The target is a DUF1493 domain-containing protein from Pseudomonas.

Target sequence: MHLAPGFPDDANMRQLMQLLHEEIGLPERKALHLKTAINLDLDCDGADARHLLLALEEQFELDLADFDSYRYFQPEGFDPHLKRRAKGRGDKLPLTIGMLYQAIKLRRWDTRALESL

Starting minibinder: MSEEELRRAYRGYIERLGPAAPFFTFEVFARARRKILERIAESRRELRRAEAAGDRAAAEEARREIEKLERRLRELEGQ

Modelled complex:
Amino acid sequence: MHLAPGFPDDANMRQLMQLLHEEIGLPERKALHLKTAINLDLDCDGADARHLLLALEEQFELDLADFDSYRYFQPEGFDPHLKRRAKGRGDKLPLTIGMLYQAIKLRRWDTRALESL
Amino acid sequence: MSEEELRRAYRGYIERLGPAAPFFTFEVFARARRKILERIAESRRELRRAEAAGDRAAAEEARREIEKLERRLRELEGQ
């Protein structure tokens, strides 16, 4: 695993990377950058997201009131085989490492601001 | 897995990570492994409940979750 140039190396990013590793695993052979989408590029699904969001709120004291999981993930129990065949992965917006990192710095999720990155 | 075997797996893991290795201590590695195992056990219980209830959609979801988690466990352990 290697990090793209300009990838932050502060305490918040270190803690975020440890959390992502623990909750969804990180690829050993992929370059990671701030635009890497955990839901599209790193195999994070709705079940993973539930665990991840609880940990984010706990470890970083994030206000997640504005977070809408439907923007990024299919609901748990959804049959991705049927949906993927009809519409493909392009139905969901990217949830990027950069968005998570910025939310941590702000201590809250602000969908409009974070999706403008 | 014995602690000796776990530390050997950890040393192999940090060698594979290269520049990212300082992010991941033995405690982080062990915690990640424990969480994967706990989620596998939970998903196996969900599979048994879904099969007993005849809920084929829930059973298939549980099987996919188990396969995903077992793959992550193998990758973490270097297999």

All structures and outcomes here are computed predictions, and none comes from an experiment.

## Variant 1: R39->H

Binder R39, on helix 2, salt-bridges target D48, hydrogen-bonds to the E23 backbone and rests against H51. Predicted affinity following R39->H turns out lower. Histidine keeps only the H51 contact, probably because it lacks arginine's reach and dependable positive charge. The starting design remains the incumbent.

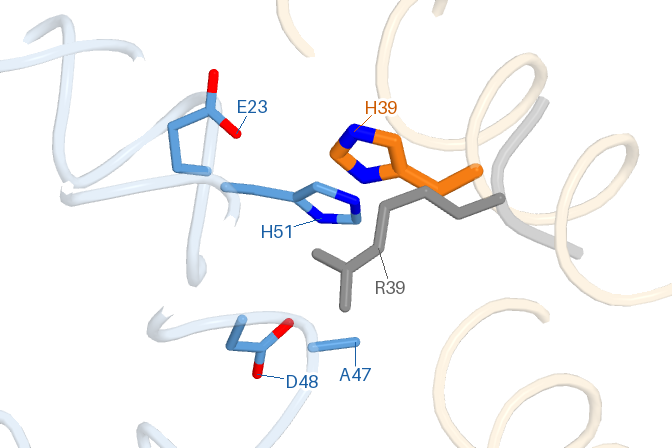
R39->H near target E23, D48 and H51, with the old side chain gray, the new one orange and target residues blue. Dashes in these pictures mark polar contacts in a single prediction; the text counts only contacts that most of the models share.

## Variant 2: R64->P

On helix 3, binder R64 leans on target P80. The R64->P variant's modelled binding is on par with the incumbent's. Proline makes no lasting target contact, suggesting that this packing is dispensable. The substitution is not kept.

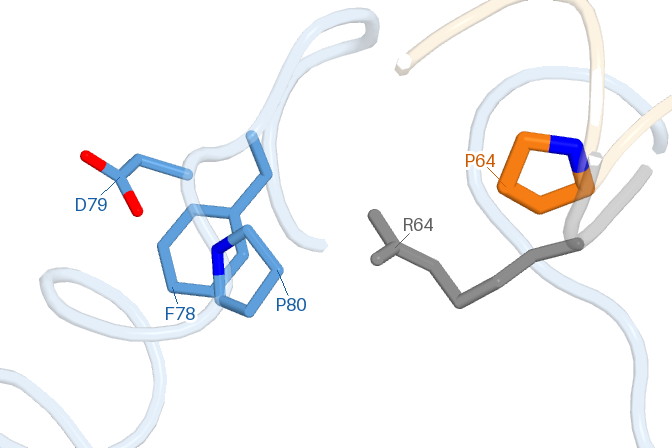
R64->P beside target F78, D79 and P80.

## Variant 3: L17->Y

Binder L17, on helix 1, only grazes target M1 and E28. The predicted binding outlook for L17->Y is positive. Tyrosine lies against target M1, H21 and E28 and hydrogen-bonds to the L26 backbone. In this background, the larger side chain seems to fill underused space. This variant becomes the incumbent.

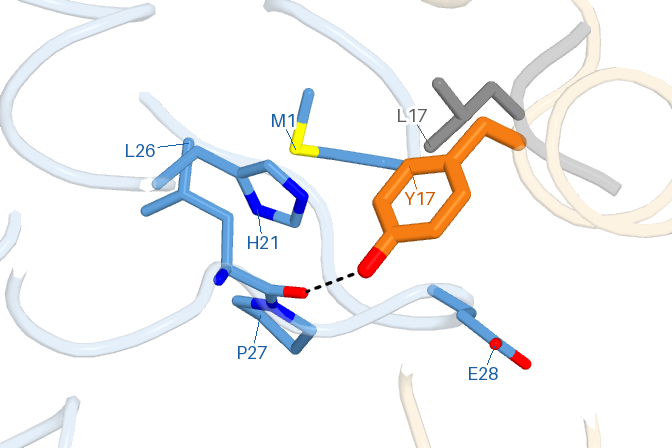
L17->Y among target M1, H21, L26 and E28.

## Variant 4: Y17->F

Y17->F removes the binder hydroxyl that reaches the target's L26 backbone. Affinity is estimated to be close to the incumbent's. Phenylalanine contacts target M1, L26, P27 and E28, and its backbone hydrogen-bonds to that of M1, so the hydroxyl looks optional. Y17 stays.

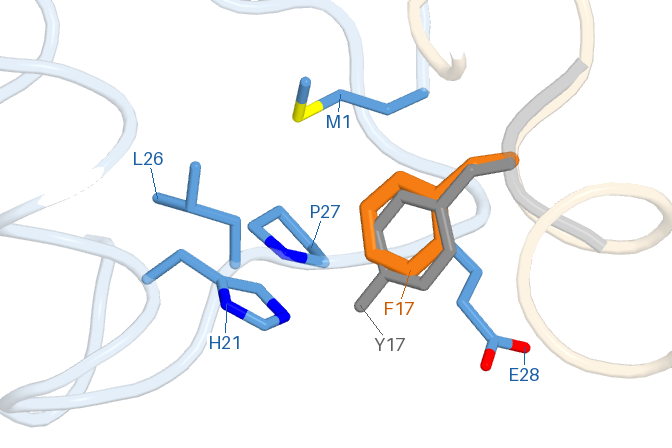
Y17->F with target M1, L26, P27 and E28.

## Variant 5: Y13->Q + V28->A

Binder Y13, on helix 1, both packs against and hydrogen-bonds to target H21, while V28, on helix 2, touches target Q18. The pair has no clear predicted effect on binding. Glutamine retains the hydrogen bond and alanine still meets Q18, which may explain the tolerance. Neither is carried forward.

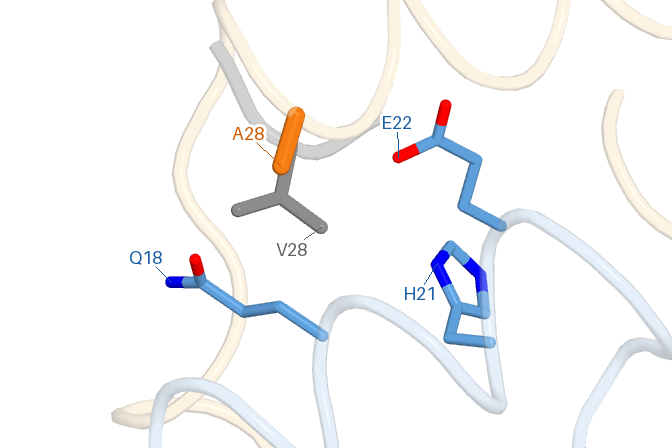
V28->A near target Q18, H21 and E22.

## Variant 6: R71->A + L76->I

On the binder's helix 3, R71 salt-bridges target D43 and L76 brushes target H21. All told, this variant is predicted to bind more weakly. Alanine loses the bridge, isoleucine stays marginal, and binder E75 now sits near the like-charged target E28. Poorer electrostatics is plausible, though neither substitution is tested alone.

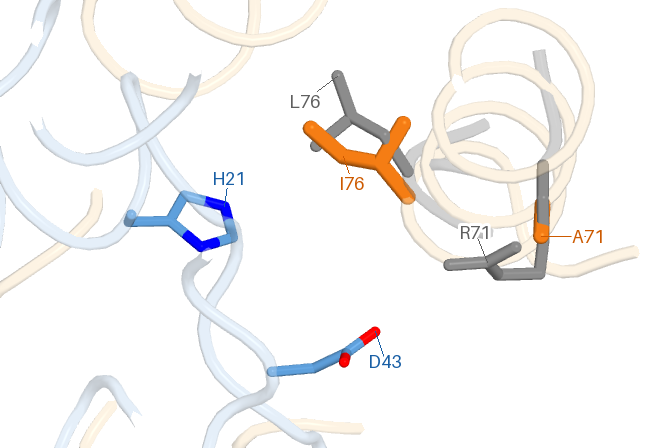
R71->A + L76->I with target D43 and H21.

## Variant 7: A20->E + K35->L

A20, in the binder's loop, touches target M1, and K35, on helix 2, salt-bridges target E23. Computed affinity after these substitutions comes out lower. Glutamate hardly engages target M1 or L3, leucine settles against target E22, and binder R39 trades its D48 bridge for one with E23. Disrupted charge pairing may be responsible, but either substitution could contribute.

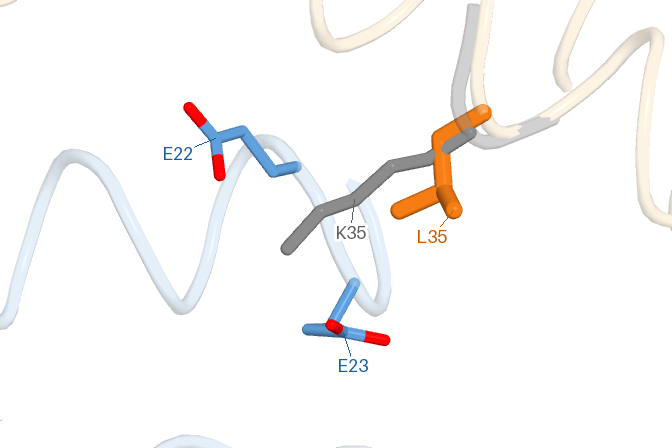
K35->L beside target E22 and E23.

## Variant 8: K68->Y + E75->Y

Binder K68 bridges target D45 and D48, while E75, also on helix 3, skims target E28. This variant's predicted binding is far weaker than the incumbent's. No reliable bound arrangement emerges, so its contacts are unknown. Removing a cation from between two aspartates is a likely cost, although E75->Y may share the blame.

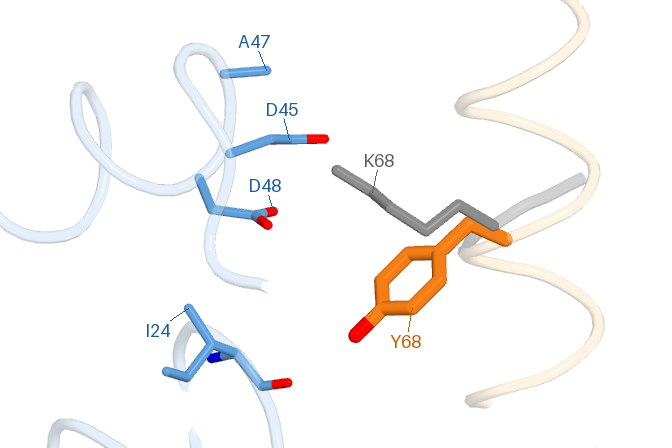
K68->Y overlaid on the incumbent's pose, near target D45, A47 and D48.

## Variant 9: R39->N

R39->N replaces the binder arginine that spans target E23, D48 and H51. The modelled outlook for binding is strongly negative. Asparagine holds no stable contact, even with H51, which histidine still reaches. Both replacements suggest that the site needs length and positive charge.

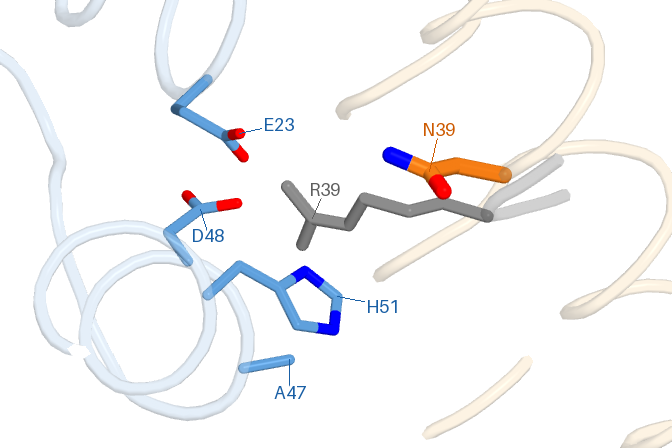
R39->N with target E23, D48 and H51.

## Variant 10: A20->P + K68->L

Binder A20 rests on target M1, and binder K68 pairs with target D45 and D48. This variant's affinity is estimated to be far below the incumbent's. The complex cannot be modelled with confidence. Leucine cannot form salt bridges and proline may constrain the loop, but their effects are not separable here.

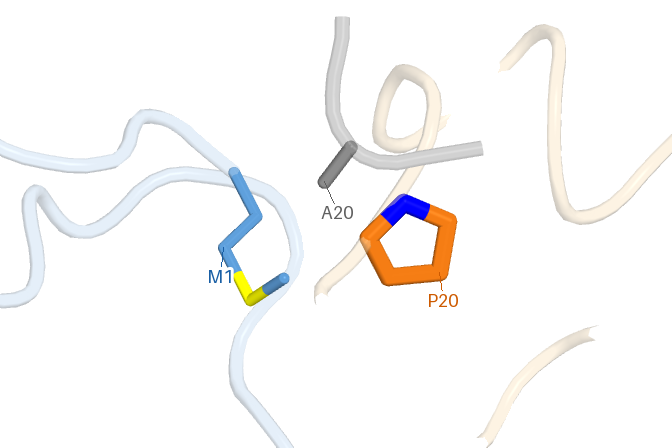
A20->P overlaid on the incumbent's pose, next to target M1.

## Variant 11: Y13->F + A20->D

Binder Y13 meets target H21 through packing and a hydrogen bond, and binder A20 contacts only target M1. Together, the substitutions are predicted to favor binding. Phenylalanine keeps the H21 packing, while aspartate touches target M1, H2 and L3 and hydrogen-bonds to the L3 backbone. That hold on the target's N-terminus may help, though the gain belongs to the pair. Both enter the incumbent.

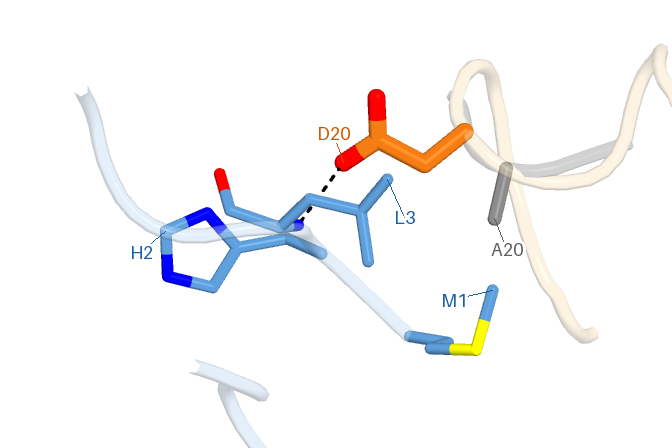
A20->D beside target M1, H2 and L3.

## Variant 12: R72->H

Binder R72, on helix 3, salt-bridges target D48, lies against target I24 and hydrogen-bonds to the I24 and D43 backbones. Overall, R72->H is expected to bind more weakly. Histidine instead touches target G25 and bonds to its backbone, apparently a poor exchange for arginine's charged network.

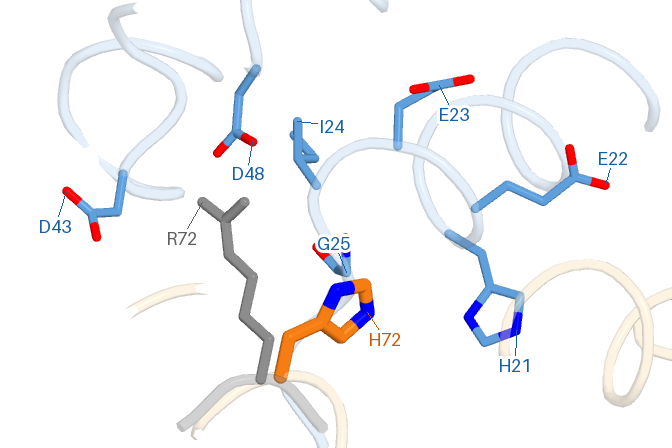
R72->H among target I24, G25, D43 and D48.

## Variant 13: K68->E

K68->E reverses the binder charge paired with target D45 and D48. Predicted affinity turns out much lower. There is no trustworthy bound structure, but repulsion between carboxylates is the natural inference. This lone substitution also supports a role for the lost lysine in variants 8 and 10.

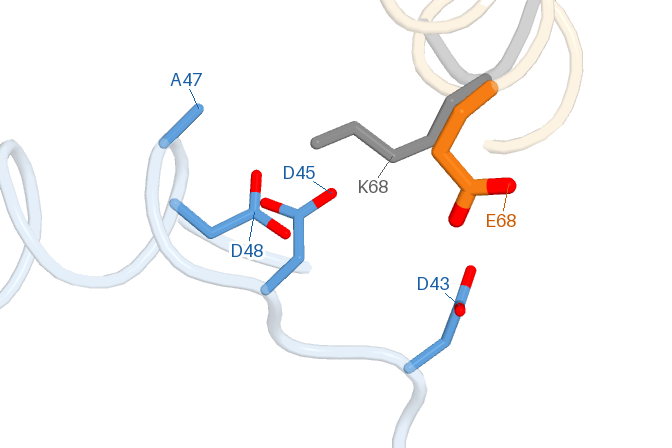
K68->E overlaid on the incumbent's pose, near target D43, D45 and D48.

## Variant 14: F24->I

In the binder's loop, F24 contacts target M1, Q18, H21 and L26. Modelled binding for F24->I is stronger than the incumbent's. Isoleucine touches only H21, but binder F23 now reaches target M1 and L26, and binder V28 meets target E22. The smaller side chain perhaps lets its neighbors settle better. The incumbent takes this substitution.

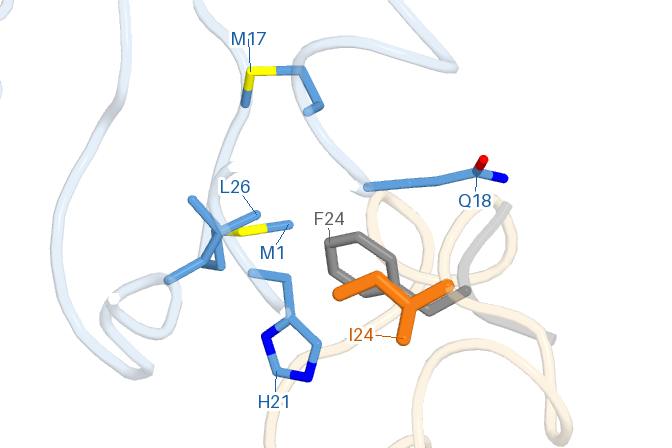
F24->I with target M1, Q18, H21 and L26.

## Variant 15: Y17->L + E61->R

Binder Y17 contacts target M1, P27, E28 and the L26 backbone. Binder E61, on helix 3, bonds to the target's G77 backbone near the like-charged E76. The predicted binding outlook for the pair is neutral. Leucine keeps only M1 and E28, and arginine rests on G77 without the hydrogen bond. Relieved repulsion might offset the lost ring, or the ring may matter less in this background. The incumbent stands.

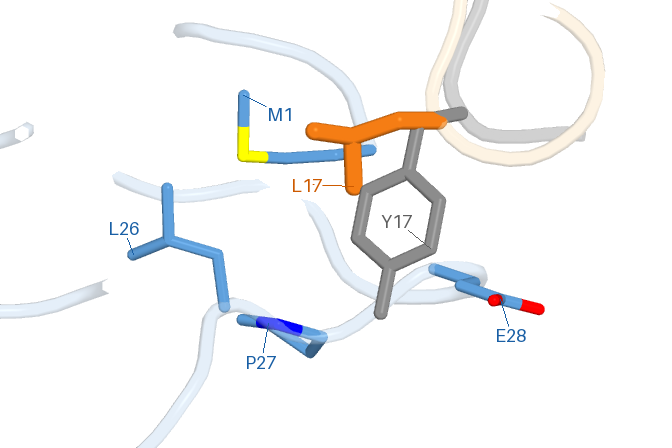
Y17->L near target M1, L26, P27 and E28.

## Variant 16: A21->Y + R72->H

Binder loop residue A21 scarcely meets target M1, while binder R72 links target I24, D43 and D48. Affinity is estimated to be much lower than the incumbent's. The binder shifts, with tyrosine reaching target L3, L26, P27 and L32, while binder Y17 and D20 lose their hydrogen bonds to the target's N-terminus. Histidine again lacks the D48 bridge. R72->H is already unfavorable alone, and the bulky tyrosine may compound it.

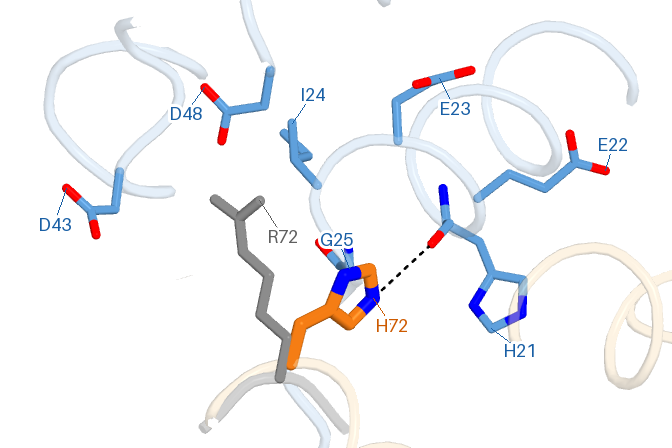
R72->H beside target H21, I24, G25, D43 and D48.

## Variant 17: D20->I

Binder D20 sits against target L3 and hydrogen-bonds to its backbone. D20->I is computed to be unfavorable for binding. Isoleucine contacts target M1 and M17 instead, and binder F23 loses target M1 and L26. A short polar side chain probably anchors this loop better than a hydrophobic one.

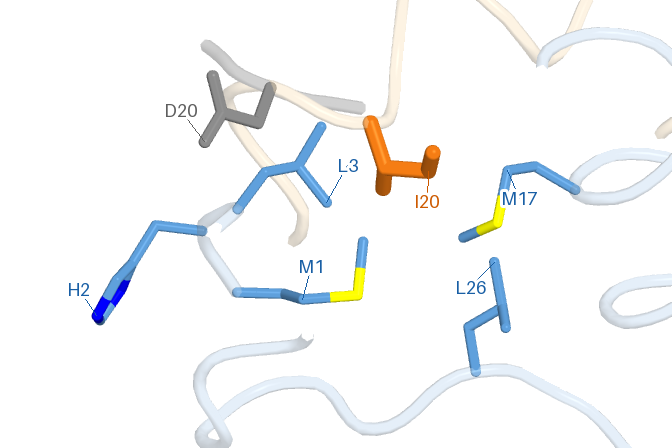
D20->I with target M1, L3, M17 and L26.

## What the predictions favor

The best design is variant 14, which carries Y13->F + L17->Y + A20->D + F24->I and is predicted to bind far better than the start.

Final sequence: MSEEELRRAYRGFIERYGPDAPFITFEVFARARRKILERIAESRRELRRAEAAGDRAAAEEARREIEKLERRLRELEGQ

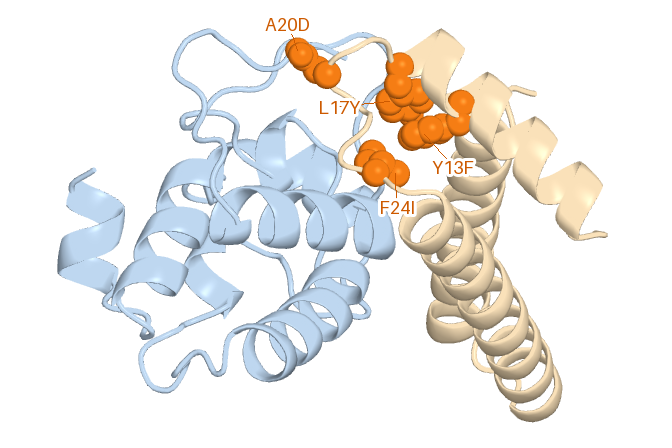
The final complex, with the target pale blue, the binder pale orange and side chains that differ from the start as orange spheres.

The predictions favor long, positive side chains at binder positions 39, 68 and 72, facing the acidic patch around target D48. Near the target's N-terminus and H21, they favor aspartate at binder position 20, isoleucine over phenylalanine at 24, and an aromatic ring at 17, although leucine there is tolerated alongside E61->R. Binder position 13 does not appear to need a hydroxyl, and 28 and 64 tolerate the changes tried.

The main things to avoid are shortening binder R39 or R72, removing or reversing the charge of K68, and placing isoleucine at 20. Added bulk at binder position 21 and loss of K35 or R71 also look risky, though that evidence comes only from paired substitutions.